Scientist: The surface in question is a patch of helices and neighbouring strands on ribonuclease P/MRP protein subunit POP5, covered by a 68-residue helical minibinder.

The target reads: MVRFKHRYLLCELVSEDARCRLSLDDRVLGGLVRDTIARVHGAFGAAACSVGFAVRYLNAYTGVVLLRCRKDFYQLVWSALPFITYLENKGHRYPCFFNTLHVGGTIRTCQKFLIQYNRRQLLILLQNCTDEGEREAIKKSVSRSCLLDREPVEELSDSAGEEVAEAME

The starting binder reads: NEAALLIRPLENDFKQGMDKEFAMFVLREFLEQRDKENLRIYAEVARRFYRDDPEMQRVVDEVLRRAQ

Structure prediction before any mutation:
């Protein structure tokens, strides 16, 4: 049986000022990406990308984003990301850019990459840290990353399924 | 600061296999938007990454010349 194929863009939305991400959610970010595609690729690009495009993950604190795209059109989405150069929050424009970390065919391979990427980034922060309190916070975050290895997708699916299937017994 | 922050993402785009046609599109679109700073940064990375590609080299030279 042939299934429709997707591509996933695992990205990091980088800015010097984290305040730019305070008002982001999946809808706001998805709208920004769609609007940018329409601006740089026109009506054709917007139509081509509209089916199958979704923000599958957004962590506004870290800037990590997972974009789902149709396999046939993911390069249209990808080539629009450089033109997102700021985010607006409360009337202020905050410079930012997308850093595409990984292009994967499945959410699972992107999640494996993200877990390893997060561990590496936390260890780098620990190496550069000179404050004892800050070092302890970093060590706790590394420990939490290891705990997040326990099927974060399955836990999310189980939680959603558990909420629906868990009649109070 | 901005130059250092942007070079890493652009290298990742090329390393992750963005099609050359789309990379050339990005260069031309930065020119159309008159974004000279991002154009120069993106063009420099493209020049190095595609150093053996005459078509990309011509596009890079063209967009940089037209941005002056």
């Amino acid at each position: 049986m042939v299934r429709f194929k997707h591509r996933y863009l695992l990205c990091e939305l980088v800015s010097e000022d984290a305040r730019c991400r305070l008002s982001l959610d999946d809808r706001v970010l998805g709208g920004l990406v769609r609007d940018t595609i329409a601006r740089v690729h026109g009506a054709f690009g917007a139509a081509a990308c509209s089916v199958g495009f979704a923000v599958r993950y957004l962590n506004a604190y870290t800037g990590v984003v997972l974009l789902r795209c149709r396999k046939d059109f993911y390069q249209l989405v990808w080539s629009a990301l450089p033109f997102i150069t700021y985010l607006e929050n409360k009337g202020h424009r905050y410079p930012c850019f997308f850093n595409t970390l990984h292009v994967g065919g499945t959410i699972r391979t992107c999640q494996k990459f993200l877990i390893q990427y997060n561990r590496r980034q936390l260890l780098i922060l620990l190496q550069n840290c000179t404050d004892e309190g800050e070092r302890e916070a970093i060590k706790k975050s590394v420990s939490r990353s290891c705990l997040l290895d326990r099927e974060p997708v399955e836990e999310l699916s189980d939680s959603a399924g558990e909420e629906v299937a868990e009649a109070m017994e | 600061n901005e130059a250092a922050l942007l070079i890493r993402p652009l290298e990742n785009d090329f390393k992750q296999g963005m099609d050359k046609e789309f990379a050339m599109f990005v260069l031309r679109e930065f020119l159309e938007q008159r974004d000279k700073e991002n154009l120069r940064i993106y063009a420099e990375v493209a020049r190095r990454f595609y150093r053996d590609d005459p078509e990309m080299q011509r596009v890079v030279d063209e967009v940089l010349r037209r941005a002056q």

Colleague: Every structure and binding effect here is computed by a predictive model, not measured. Each variant is compared with the template, the best design so far.

Scientist: Characterise the outcome of leucine in place of the binder's Gln16, which touches target Trp78 and His102 and hydrogen-bonds to the Val103 backbone.

Colleague: Greatly impaired binding is predicted, with no reliable pose. Leucine's side chain cannot make that hydrogen bond, which may matter in this sequence.

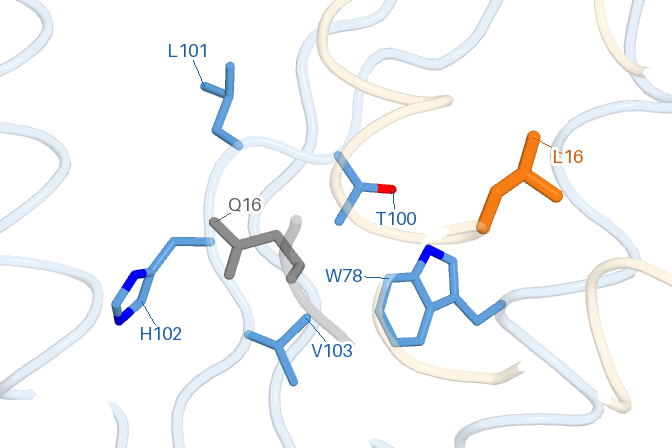
Leucine (orange) in place of Gln16 (gray), with target Trp78, His102 and Val103 (blue). The close-ups each come from a single predicted structure, whose polar contacts are dashed; the discussion ignores those that don't recur across predictions.

Scientist: Would you expect glutamine in place of Met18, a loop residue resting on target Trp78, to loosen the binder's hold?

Colleague: Yes, the predicted hold loosens sharply, and the binder's position becomes uncertain. A polar amide probably covers the indole ring less well than methionine does.

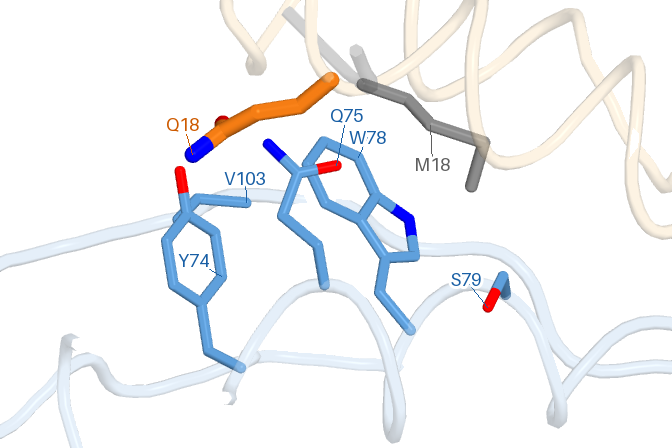
Glutamine in place of Met18, near target Gln75, Trp78 and Ser79.

Scientist: What affinity change is expected with tryptophan in place of Leu5 and threonine in place of Phe25? In the first helix, Leu5 touches target Phe97; in the second, Phe25 meets target Val40 and His41.

Colleague: None to speak of is predicted, so the template stays. Trp5 reaches target Glu16, while Thr25 only grazes target His41. Neither original side chain seems essential.

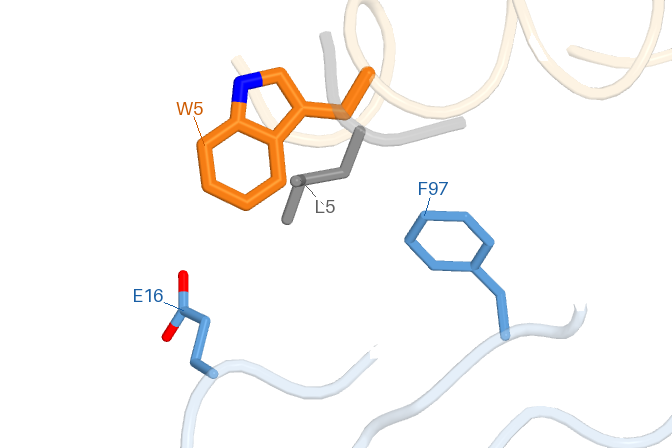
Tryptophan in place of Leu5, with target Glu16 and Phe97.

Scientist: Is the binder weaker with arginine in place of Glu2, which has no steady contact, plus leucine again in place of Gln16, beside target Trp78?

Colleague: Not weaker; far stronger in the prediction, and this becomes the template. Arg2 brushes target Thr85, and Leu16 lies against target Trp78, Thr100 and His102. Since leucine alone fares badly, the replacement at position 2 makes the difference here, though its slight contact doesn't explain why.

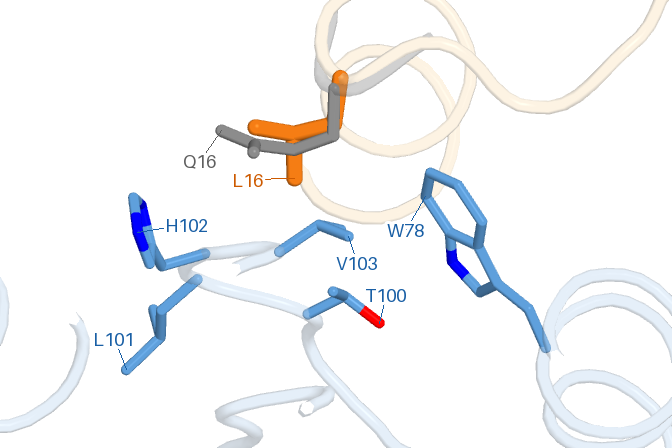
Leucine in place of Gln16, with target Trp78, Thr100 and His102.

Scientist: Does binding get worse or better with leucine in place of Phe25, which lies on target Val40 and His41?

Colleague: Most likely neither, by the prediction, and the template stands. The pose shifts and leucine keeps the His41 contact, suggesting that a ring is unnecessary here.

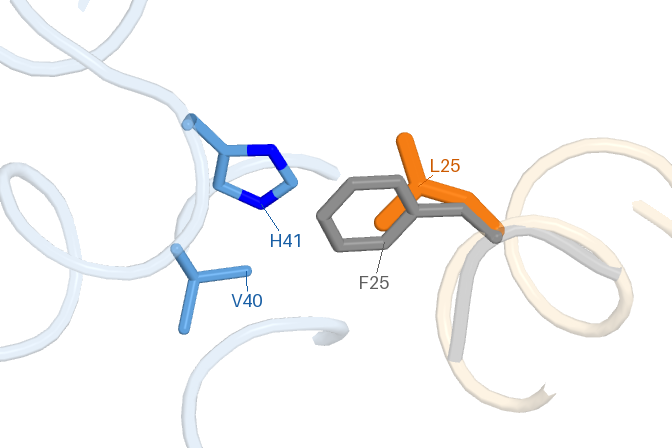
Leucine in place of Phe25, with target Val40 and His41.

Scientist: Characterise leucine in place of Met18 together with tyrosine in place of Glu29. The methionine touches target Trp78, and the second-helix glutamate touches target Val40 and Phe83.

Colleague: Severely impaired predicted binding, without a dependable pose. Either leucine's branching or tyrosine's bulk could be responsible.

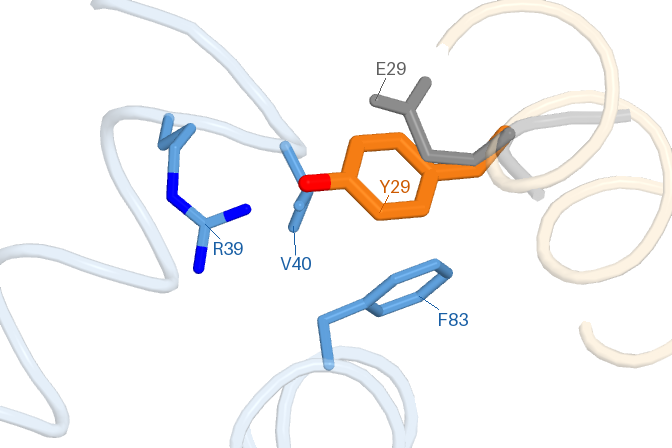
Tyrosine in place of Glu29, near target Arg39, Val40 and Phe83.

Scientist: Would aspartate in place of Glu29, at that same target Val40 and Phe83 contact, loosen the hold?

Colleague: Yes, the modelled hold loosens greatly. Asp29 only skims target Val40 and His41, the pose shifts, and binder Leu5 and Leu6 leave target Phe97. The charge is unchanged, so reach probably matters.

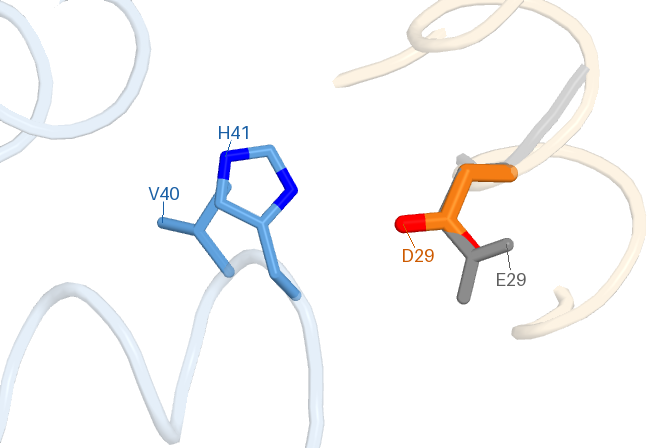
Aspartate in place of Glu29, with target Val40 and His41.

Scientist: What affinity change is expected with glutamate in place of Arg2, which brushes target Thr85, and methionine in place of Phe14, which has no steady partner?

Colleague: A large predicted decrease. The binder sits differently, with Met14 on target Tyr61 and Thr62 and Glu2 making no lasting contact. This restores the earlier unfavorable pairing of Glu2 with Leu16, though methionine may contribute too.

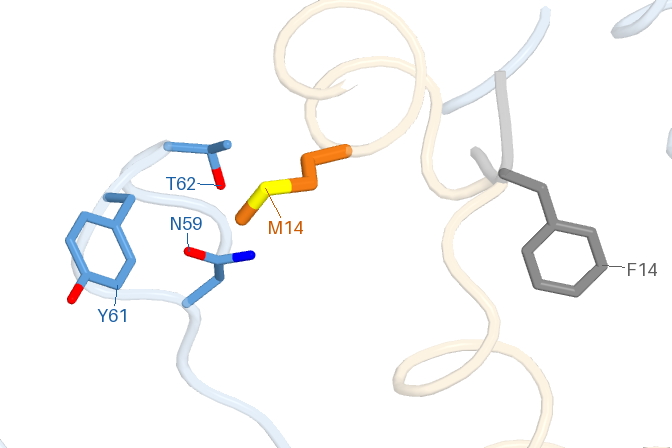
Methionine in place of Phe14, with target Tyr61 and Thr62.

Scientist: I wonder whether glutamine in place of Asp13 makes a weaker binder. That first-helix aspartate touches and hydrogen-bonds to target Trp78.

Colleague: A stronger one, in fact, as modelled, and it becomes the template. Gln13 hydrogen-bonds to the backbone of target Trp78 and lies against both that residue and Pro82. The pose shifts, moving binder Leu6 from target Phe97 onto Pro82 and Phe83. The longer, neutral amide can donate a hydrogen bond to a backbone carbonyl, which plausibly explains the gain.

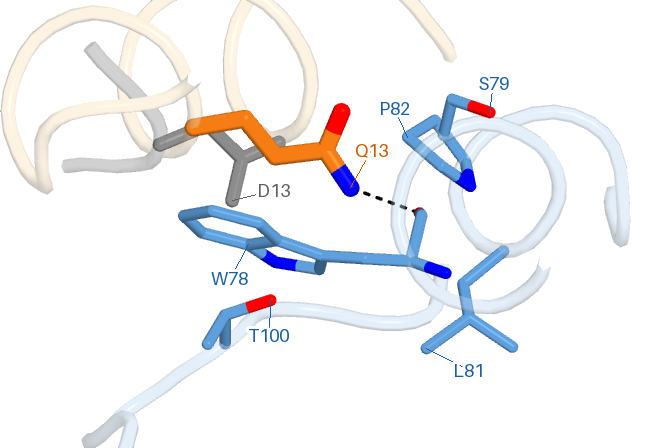
Glutamine in place of Asp13, with target Trp78 and Pro82.

Scientist: Is binding worse or better with methionine in place of Gly17 and leucine in place of Val26? The loop glycine grazes target Trp78; the valine grazes target His41 and Ser79.

Colleague: Much worse, the prediction suggests, with no settled placement. The loop may need glycine's flexibility, or leucine may crowd the interface.

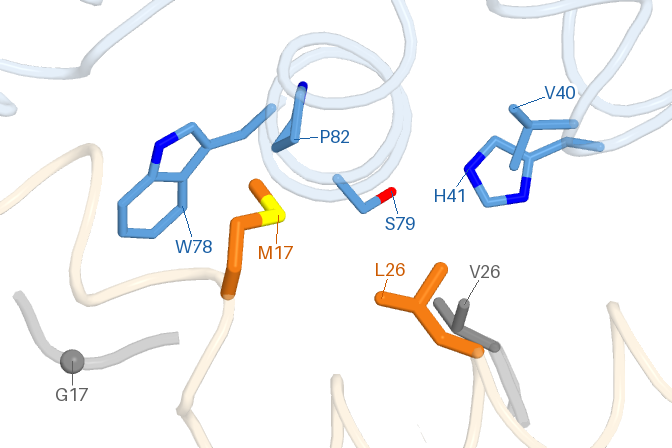
Methionine and leucine in place of Gly17 and Val26, near target His41, Trp78 and Ser79.

Scientist: Characterise alanine in place of Leu6 with aspartate in place of Arg8. The leucine covers target Pro82, Phe83 and Thr85; the arginine lies on target Phe97.

Colleague: Heavily impaired computed binding, and no trustworthy pose. Both replacements shorten side chains that cover nonpolar surface, so either could account for it.

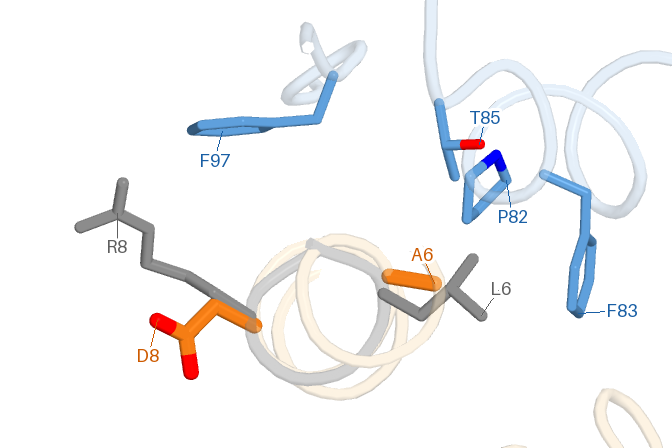
Alanine and aspartate in place of Leu6 and Arg8, with target Pro82, Phe83 and Phe97.

Scientist: Would valine in place of Gln13 and glutamine in place of Met18 loosen the hold? Both originals touch target Trp78.

Colleague: Yes, drastically in the prediction, leaving the pose unresolved. Valine cannot supply Gln13's hydrogen bond, but Gln18 fares badly alone, so valine's share is unknown.

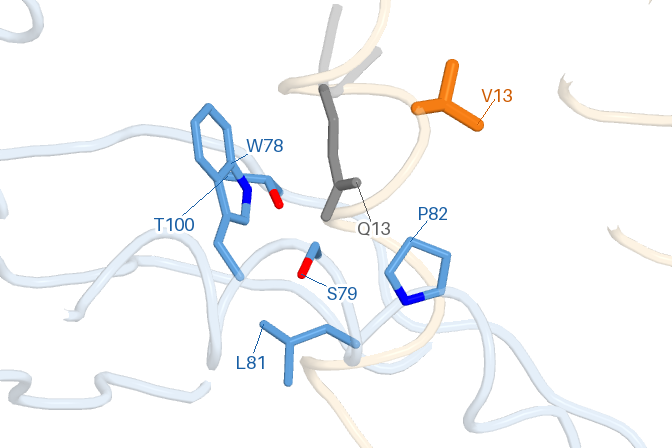
Valine in place of Gln13, near target Trp78 and Pro82.

Scientist: What affinity change is expected with arginine in place of both Phe22 and Glu29? The phenylalanine sits among target His41, Gln75, Leu76 and Ser79; the glutamate now hydrogen-bonds to that histidine.

Colleague: A steep predicted decrease. Both positions lose target His41, although Arg22 keeps the other neighbours and Arg29 bonds to the target's Val40 backbone. Losing the histidine contacts or adding positive charge may be the cost.

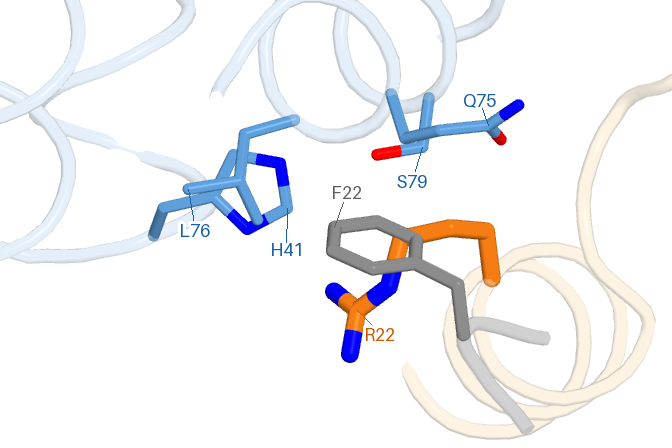
Arginine in place of Phe22, with target His41, Gln75, Leu76 and Ser79.

Scientist: Does tyrosine in place of Glu29, the partner of target His41, weaken the binder on its own?

Colleague: Yes, a far weaker binder is predicted, with no convincing pose. A bulky phenol probably cannot reproduce glutamate's fit against the histidine.

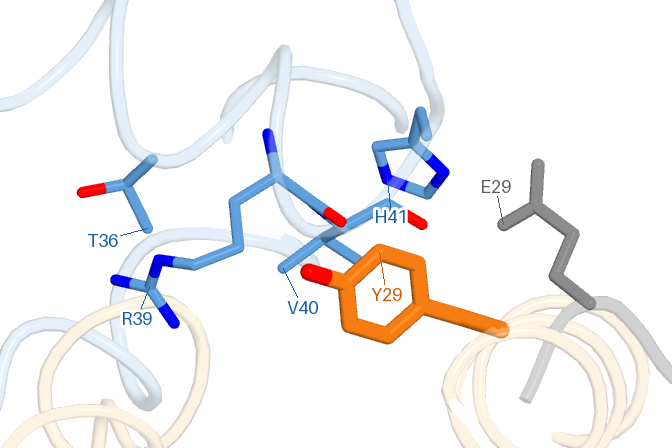
Tyrosine in place of Glu29, near target Val40 and His41.

Scientist: Is binding worse or better with leucine in place of Lys15, which lacks a steady contact, and aspartate in place of that same Glu29?

Colleague: Worse, most likely, as computed. Leu15 finds no partner, Asp29 scarcely reaches target Val40 and His41, and binder Phe22 loses the histidine. That fits aspartate being too short, though this pair doesn't isolate it.

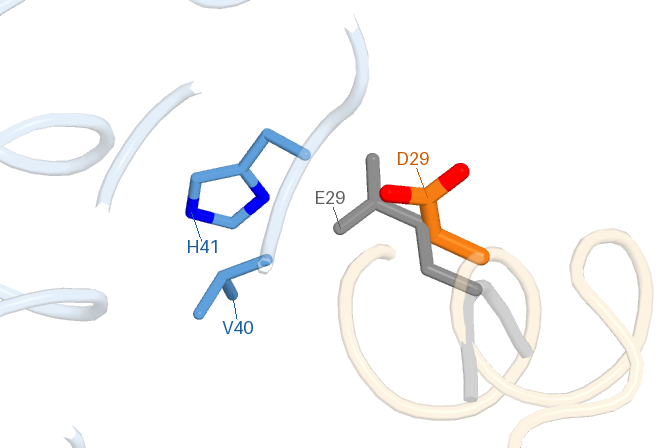
Aspartate in place of Glu29, beside target Val40 and His41.

Scientist: Characterise phenylalanine in place of Leu16 with tyrosine in place of Asn38. The leucine touches target Trp78 and Thr100; the third-helix asparagine touches target Phe83.

Colleague: Predicted binding is greatly impaired, and no clear pose emerges. Either ring might be too large for its site.

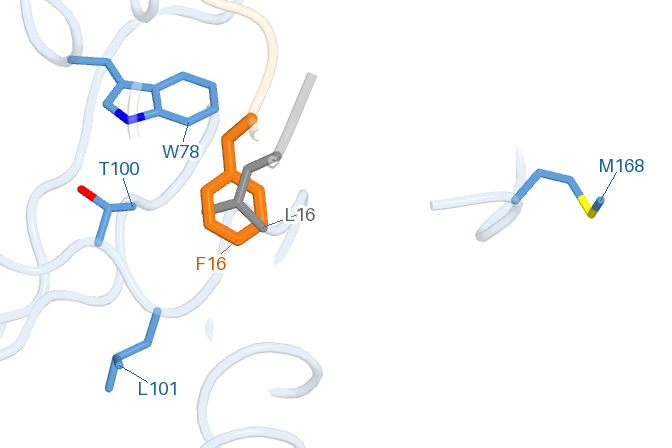
Phenylalanine in place of Leu16, with target Trp78 and Thr100.

Scientist: Would tyrosine alone in place of Leu16, against target Trp78 and Thr100, loosen the hold?

Colleague: Yes, it is predicted to loosen. Yet Tyr16 keeps both contacts and adds a hydrogen bond to the target's Leu101 backbone, so the contacts don't explain the loss.

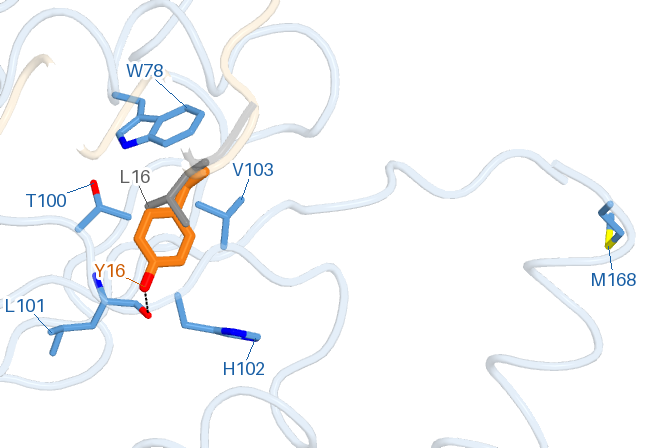
Tyrosine in place of Leu16, with target Trp78, Thr100 and Leu101.

Scientist: What affinity change is expected with alanine in place of Val26, in light contact with target His41 and Ser79?

Colleague: A predicted decrease. Ala26 meets target Phe83, but the pose shifts and binder Leu6 slips from target Pro82 and Phe83 back to Phe97. Valine may act as a spacer that positions the helices.

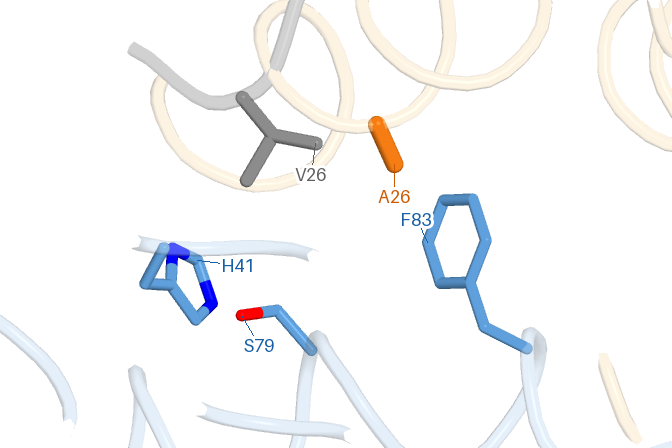
Alanine in place of Val26, with target His41, Ser79 and Phe83.

Scientist: Is binding worse or better with aspartate in place of Asn12 and valine in place of Phe25? The asparagine hydrogen-bonds to target Asn99 and the Thr100 backbone; the phenylalanine now just brushes target His41 and Leu76.

Colleague: Far worse, by the prediction, with no assured pose. Position 25 tolerates other replacements in earlier templates, so I suspect the loss of asparagine's hydrogen-bond donor, but valine isn't ruled out.

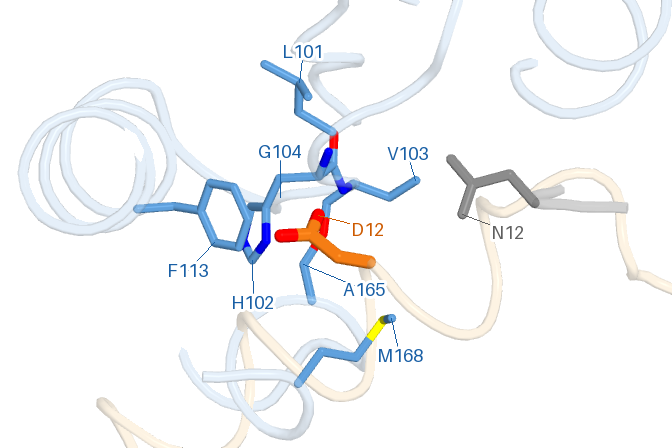
Aspartate in place of Asn12, near target Leu101, His102 and Val103.

Scientist: Which design comes out best overall?

Colleague: The one with arginine in place of Glu2, glutamine in place of Asp13 and leucine in place of Gln16. Its predicted binding is far better than the starting binder's, and its interface is modelled with confidence.

It reads: NRAALLIRPLENQFKLGMDKEFAMFVLREFLEQRDKENLRIYAEVARRFYRDDPEMQRVVDEVLRRAQ

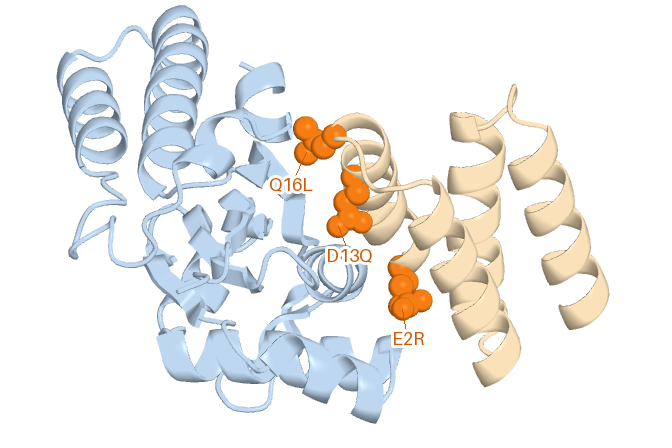
The final complex, with the target pale blue, the binder pale orange and the replaced side chains as orange spheres.

Scientist: So what does this target want from a binder?

Colleague: The predictions favor surrounding target Trp78 with binder Gln13, which bonds to its backbone, a flexible nonpolar Met18, and an aliphatic Leu16 accompanied by Arg2. In the best model, binder Leu6 and Leu10 cover target Pro82 and Phe83, binder Phe22 rests by target Leu76, and binder Asn12 and Asp19 hydrogen-bond to target Asn99 and Gln75 respectively, although no variant tests these singly. Opposite target His41, the predictions favor glutamate's length at binder position 29, while position 25 is more forgiving.

They disfavor aspartate or tyrosine at binder position 29, glutamine at 18, tyrosine at 16, alanine at 26, and Leu16 paired with Glu2.